# Reading substitutions in a minibinder for an AraC family regulator

The target is an AraC family transcriptional regulator from Actinomycetes, possibly just one domain of it.

Target sequence: MDAQDLANLAHLRRARDLIDREYARPLDVPTMARHALMSPAYFSRRFRAAYGETPYSYLMTRRIERAMALLRAGSSVTDACMEVGCTSLGSFSSRFTELVGETPSAYRAREHEAVAAMPACVAKLTTRPTRELPSRNGEAVRDPAP

Starting minibinder: MSIKDISKEAIANPIIRKAIKRVFAAKADYYLSEAEKYPEGDPEYERSIRMIKFYLRQRKKLD

Predicted complex (target, then binder):
């Protein structure tokens, strides 16, 4: 990984941080790209390469995740849609169903347990970095294990 | 943590898979910040580069 690759990752991090903070506000790809110091076309390609989905898909995924929490907490479908920054209930419902596997209304109507949204294996991934790598053949290794 | 530690059912769920990909991306971002603290050639810089590559590879396996 050369210096240009690292600089690109640092720029993309700025845009990802912007999306993570501001997904519920009006936010478009040109604005995200400006935060990454990139043209919109270049930004979209590099963002997808680094994070595995387009900037718009990333934004919508974050909005749907927040909407799931709002619905579990008792918000109406309309209120959840508006609170996460979606402007079309139809588009919101379609994207929600695509990602979640059921309509927002059906999801809201189900009885939810407090910890149902994230399985234990995903929760483990949110812990601190893996600096404490397992030793191979008794030798201390700081590199990640496969 | 590697993709081996993640159940096949979790990976099949699109919203959970995307959340796992974000966790790997966040770990890569953490090591990017670590690399920024050291000059090239420093052992901590080189370790951080290896960790960035590792986590971006784990994320890509979930594409």
């Amino acid at each position: 990984m050369d210096a240009q690759d690292l600089a690109n990752l640092a720029h993309l991090r700025r845009a990802r941080d912007l999306i993570d903070r501001e997904y519920a506000r009006p936010l478009d790809v040109p604005t995200m790209a400006r935060h990454a110091l990139m043209s919109p076309a270049y930004f979209s390609r590099r963002f997808r390469a680094a994070y595995g989905e387009t900037p718009y898909s990333y934004l919508m995924t974050r909005r749907i995740e927040r909407a799931m929490a709002l619905l579990r907490a008792g918000s109406s479908v309309t209120d959840a849609c508006m609170e996460v920054g979606c402007t079309s209930l139809g588009s919101f419902s379609s994207r929600f169903t695509e990602l979640v596997g059921e309509t927002p209304s059906a999801y809201r109507a189900r009885e939810h347990e407090a910890v149902a949204a994230m399985p234990a294996c995903v929760a483990k991934l949110t812990t601190r970095p893996t600096r404490e790598l397992p030793s191979r053949n008794g030798e201390a290794v700081r590199d990640p294990a496969p | 943590m590697s993709i081996k530690d993640i159940s096949k059912e979790a990976i099949a769920n699109p919203i959970i898979r995307k959340a796992i990909k974000r966790v790997f991306a966040a770990k890569a971002d953490y090591y990017l910040s670590e690399a920024e603290k050291y000059p090239e050639g420093d052992p901590e810089y080189e370790r951080s580069i290896r960790m960035i590559k590792f986590y971006l590879r784990q994320r890509k396996k979930l594409d």

All structures and outcomes here are computed rather than measured, so real binding may differ.

## 1. A19S/L32M

Binder A19, in helix 2, only grazes target E65, while L32 in the same helix packs against target L9, A10 and R13. What happens when one gains a hydroxyl and the other becomes more flexible?

Result: The variant ranks far worse, with no reliable placement on the target. Serine may weaken the helix, or methionine may fit less snugly than leucine; the pair cannot tell us which.

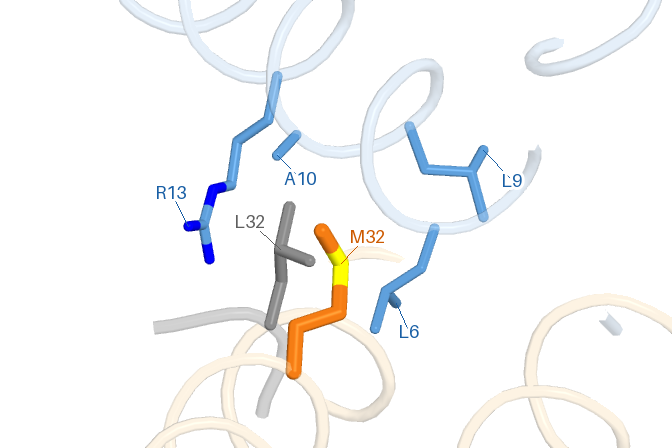
L32M beside target L6, L9, A10 and R13, with the old side chain gray, the new one orange and target residues blue. These views use one predicted model apiece and draw its polar contacts as dashes; only those that persist from model to model count as bonds in the text.

## 2. A19F/R50Q

Binder A19 lies at the edge of target E65, and R50, in helix 3, has no lasting target contact. Is there room for an aromatic ring at 19, with a neutral side chain at 50?

Result: This pair ranks far worse, and its bound position is uncertain. Phenylalanine may crowd a space suited to alanine, although R50Q could contribute.

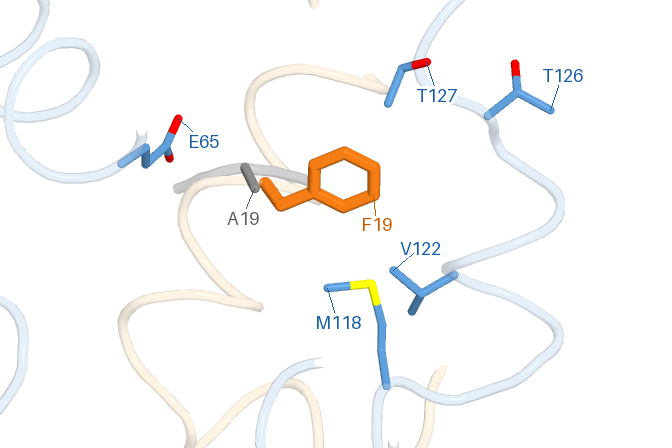
A19F with target E65, M118, V122, T126 and T127.

## 3. R50K/M51L

Neither R50 nor M51, in the binder's helix 3, holds on to the target. Do substitutions that preserve their chemistry matter?

Result: The ranking is about level, so the baseline stays. The new residues also lack steady contacts, which probably explains the tolerance.

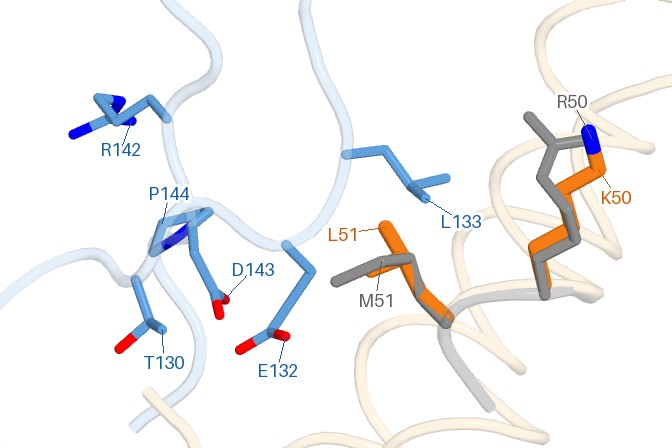
R50K/M51L with target T130, E132, L133 and R142 to P144.

## 4. D29G/D63E

Binder D29, in helix 2, rests against target R13 and forms a salt bridge with target R16. The terminal D63 just brushes target G52. How does removing one acid and lengthening the other turn out?

Result: It ranks far worse and yields no convincing complex. D29G is the likelier cause, since glycine gives up the salt bridge and tends to destabilize helices, but it is not tested alone.

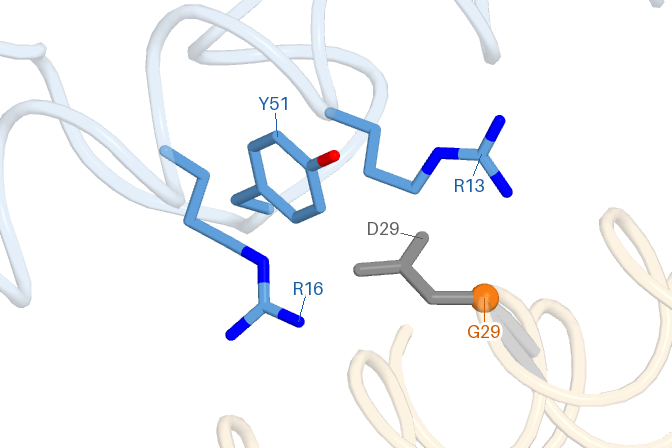
D29G, overlaid on the earlier design's pose, with target R13, R16 and Y51.

## 5. Y30H/Y31I

In the binder's helix 2, Y30 makes glancing contact with target R131, and Y31 has no consistent target partner. Can smaller residues replace both tyrosines?

Result: The variant ranks far worse, without a dependable docking position. Such sparse contacts do not explain the drop; the tyrosines may support the binder's own fold.

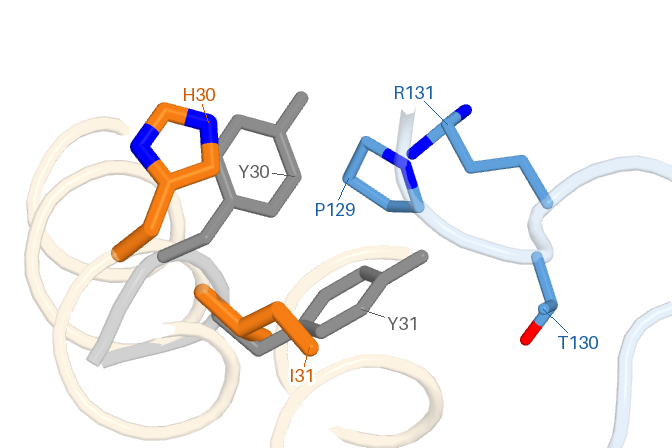
Y30H/Y31I, overlaid on the earlier design's pose, with target P129, T130 and R131.

## 6. F24L/E36D

Along helix 2, binder F24 packs against target L125, and E36 forms a salt bridge with target R13. What does shrinking both do, if their chemical character is kept?

Result: The variant ranks worse. Neither new residue keeps a steady contact, and binder L32 trades target R13 for L6. The shorter side chains probably cannot reach their partners, even with suitable chemistry.

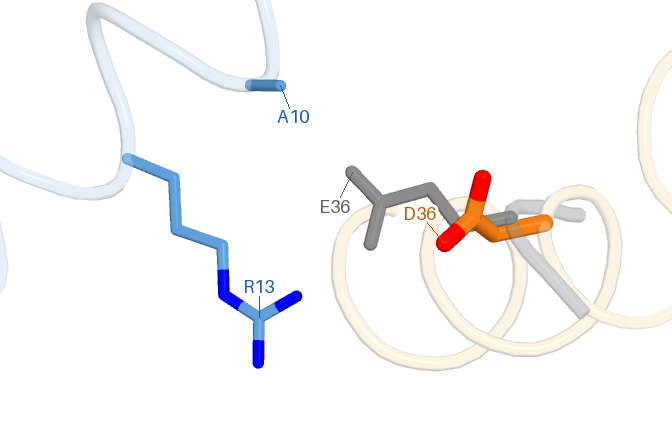
E36D with target A10 and R13.

## 7. I16F/K53E

Binder I16, in helix 2, sits against target P119, and K53, in helix 3, against target M1. What follows from a larger hydrophobe and a reversed charge?

Result: It ranks about the same and is not kept. The binder shifts, F16 spreads across target A117, M118 and P119, and binder E53 adds a hydrogen bond to the backbone of target M1. Extra contacts do not guarantee a better ranking.

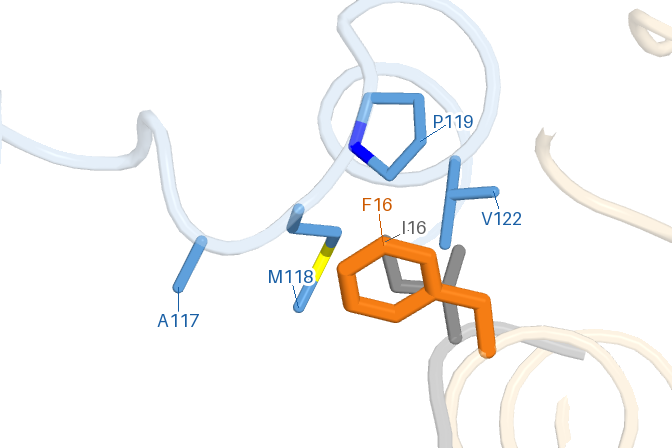
I16F with target A117, M118, P119 and V122.

## 8. R22N/E46K

Binder R22, in helix 2, packs against target Y58 and R62 and pairs with target E65, despite R62's like charge. E46, in helix 3, makes no regular target contact. How do asparagine and lysine fare in their places?

Result: They rank far worse, leaving the binding mode unresolved. Asparagine lacks arginine's reach and charge, a plausible cause, though E46K is not ruled out.

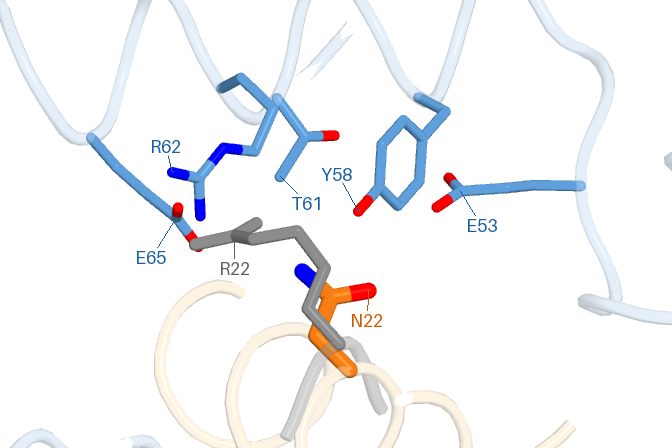
R22N with target E53, Y58, T61, R62 and E65.

## 9. A19F/E44L

Binder A19 skims target E65, while E44, in helix 3, has no stable target partner. What if both become hydrophobic and bulky?

Result: The variant ranks far worse and cannot be placed with confidence. A19F has now fared poorly with two different partners, strengthening the inference that a ring does not fit here.

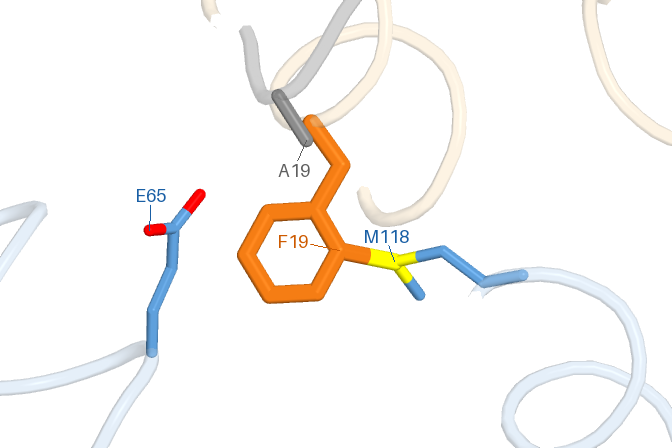
A19F with target E65 and M118.

## 10. S33R/E36K

Binder S33 and E36, in helix 2, both engage target R13, through a hydrogen bond and a salt bridge respectively. How does the design respond to two basic residues here?

Result: It ranks far worse, and no clear complex emerges. The substitutions probably replace attraction to target R13 with repulsion, though their separate effects are unknown.

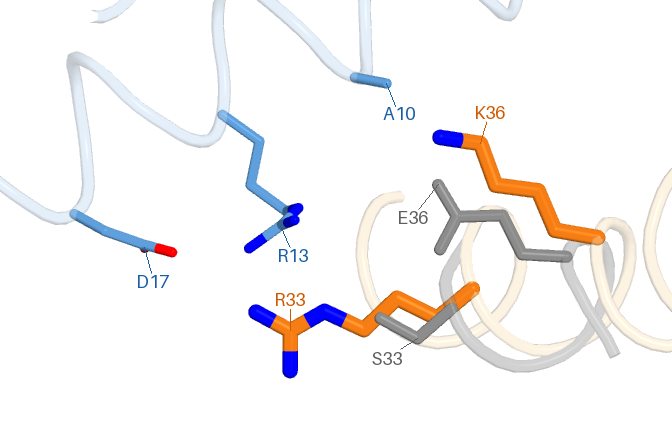
S33R/E36K with target A10, R13 and D17.

## 11. K21M

Binder K21, in helix 2, lies against target G52 and hydrogen bonds to its backbone. What comes of an uncharged side chain of similar length?

Result: The variant ranks better and becomes the baseline. Binder M21 keeps the packing without the hydrogen bond, and binder K18 now packs against target E53. Perhaps covering this glycine is easier without a charged group that must shed water.

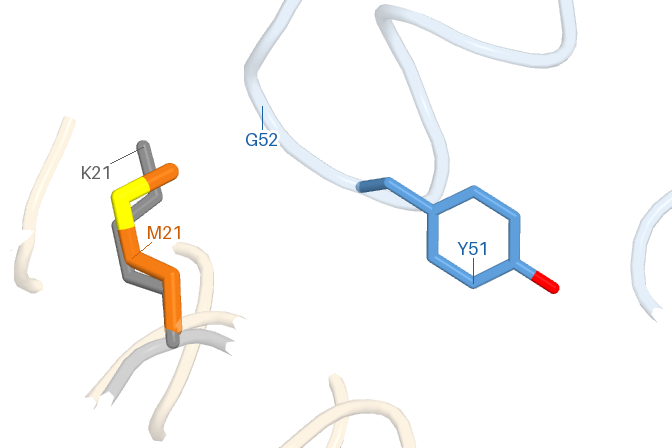
K21M with target Y51 and G52.

## 12. I49V/K53E

In helix 3, binder I49 packs against target L6, and K53 against target M1. What does trimming the first and making the second acidic do?

Result: This pair ranks better, and both substitutions carry forward. V49 only brushes target M1 and L6. Binder E53 keeps its packing and hydrogen bonds to target M1's backbone, while binder L56 also meets that methionine. An acid may suit the target's amino terminus, but K53E brought no gain alongside I16F, so it cannot take sole credit.

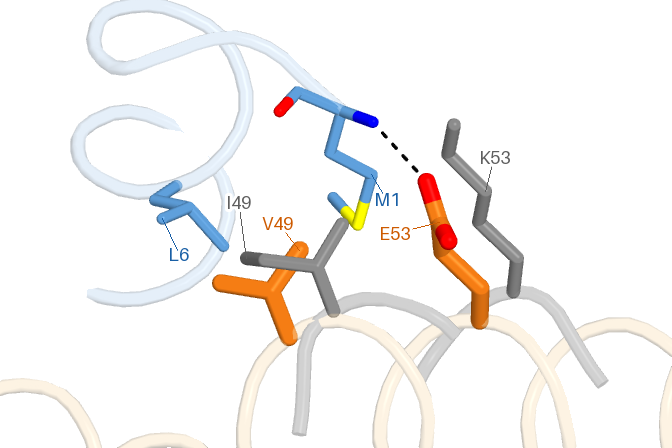
I49V/K53E with target M1 and L6.

## 13. I3V/A26S

Binder I3, in the opening loop, has no persistent target contact; A26, in helix 2, hardly reaches target R16. Do a smaller hydrophobe and an added hydroxyl make a difference?

Result: The variant ranks better and is the new baseline. V3 still lacks a steady partner, but S26 hydrogen bonds to target R16. The binder shifts, its I16 leaving target P119 and its V23 leaving target L125. The hydrogen bond may outweigh those losses, though I3V could also matter.

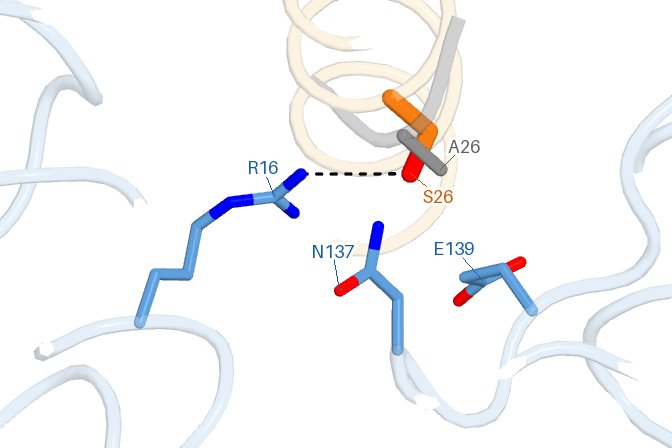
A26S with target R16, N137 and E139.

## 14. I15E/M21L

In helix 2, binder I15 nestles against target E65, M68 and L99, and M21 covers target G52. What is the effect of an acid at 15 and a branched hydrophobe at 21?

Result: The variant ranks far worse, with no trustworthy pose. Glutamate would put a charge against nonpolar side chains and beside another acid, making I15E the likelier cause, although leucine's shape may contribute.

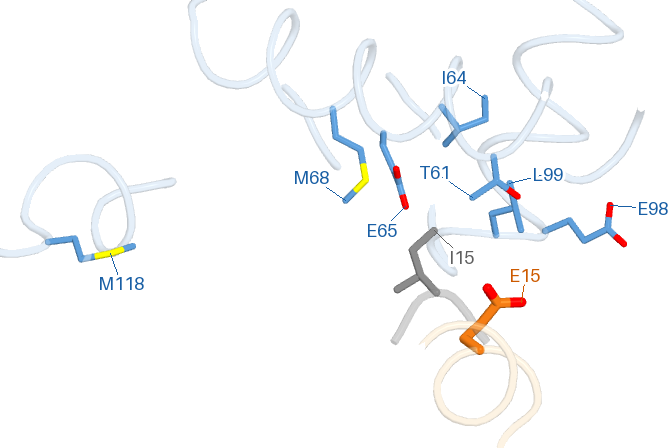
I15E with target T61, I64, E65, M68, E98, L99 and M118.

## 15. I20L/R22H

Binder I20, in helix 2, no longer contacts the target steadily. R22 packs against target Y58 and R62 and now forms salt bridges with target E65 and E139. Can leucine and histidine stand in?

Result: They rank far worse. L20 finds no steady partner, and the binder shifts. H22 hydrogen bonds to target E53 and R62 and packs against target Y58 and T61, but the salt bridges are gone. Binder K18 also approaches the like-charged target R95. The new contacts apparently fail to compensate.

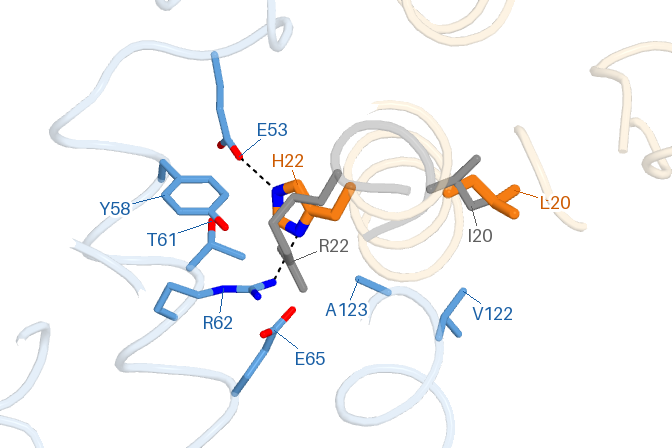
I20L/R22H with target E53, Y58, T61, R62, E65, V122 and A123.

## 16. L56E

Binder L56, in helix 3, packs against target M1. How does a glutamate do near binder E53?

Result: It ranks worse. E56 only grazes target M1 and L9, and binder R59 loses its packing against target A50. A carboxylate is probably a poor match for this nonpolar patch.

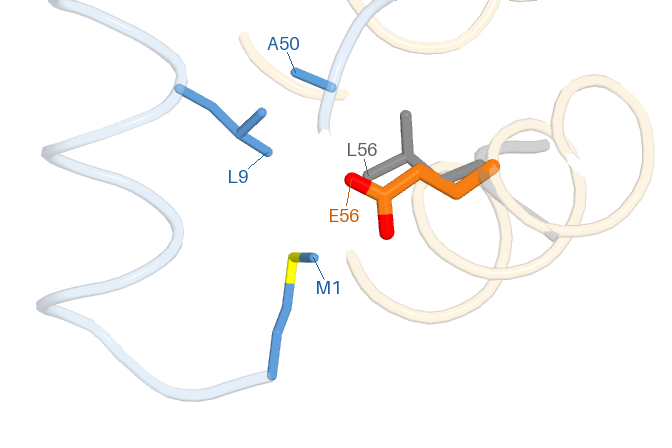
L56E with target M1, L9 and A50.

## 17. R22L

Binder R22 reaches target E65 and E139 while lying against target Y58 and the positively charged R62. What happens with a purely hydrophobic side chain?

Result: The variant ranks far worse and has no well-defined bound position. This lone substitution isolates the importance of R22. Asparagine, histidine and leucine all lack its length and dependable positive charge, suggesting that the salt bridges outweigh any repulsion from target R62.

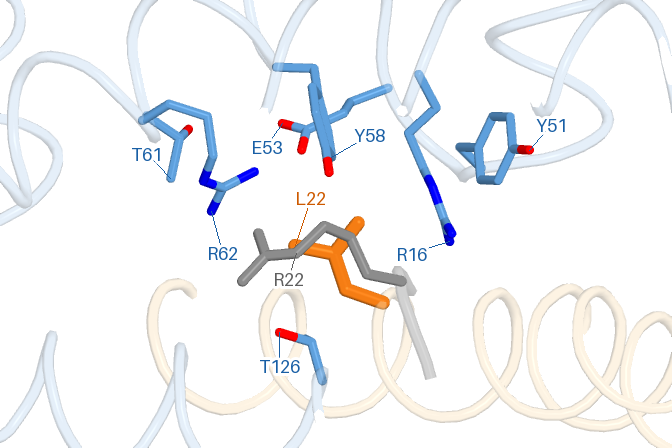
R22L with target R16, Y51, E53, Y58, T61, R62 and T126.

## What this target wants

The best design is variant 13, carrying I3V/K21M/A26S/I49V/K53E. It ranks far better than the start, and its interface is predicted with confidence.

Final minibinder: MSVKDISKEAIANPIIRKAIMRVFASKADYYLSEAEKYPEGDPEYERSVRMIEFYLRQRKKLD

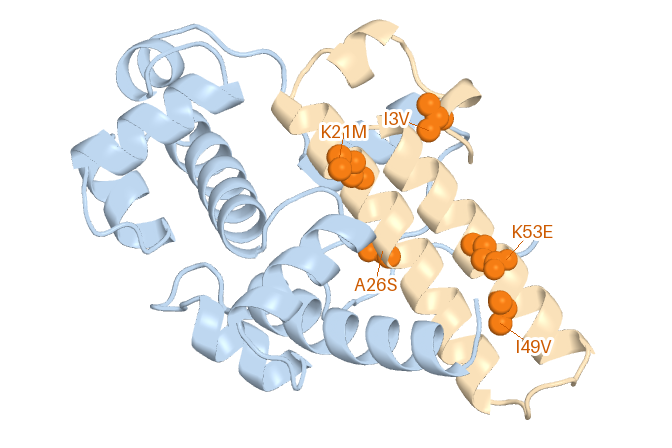
The final complex, with the target pale blue, the binder pale orange and side chains that differ from the start as orange spheres.

The predictions favor an interface carried mainly by the binder's helix 2. Toward one end, they favor hydrophobic I15 against target M68 and L99, methionine at 21 over target G52, and above all arginine at 22, reaching target E65 and E139. Further along, binder S26, D29, S33 and E36 offer hydroxyls and acids to target R16 and R13, while L32 covers target L6, L9 and A10.

In helix 3, the predictions favor nonpolar L56 against target M1 and, in combination with V49, glutamate at 53 to meet that methionine's backbone. Binder K18 pairs with target E53, and binder R59 hydrogen bonds to the backbone of target A49 and A50, but neither is tested by substitution.

The clearest changes to avoid are replacing binder R22 and putting an acid at 56. Paired substitutions also argue, less directly, against an acid at 15, bulk or serine at 19, glycine at 29, positive charges facing target R13, shorter side chains at 24 and 36, and replacing Y30 and Y31 together.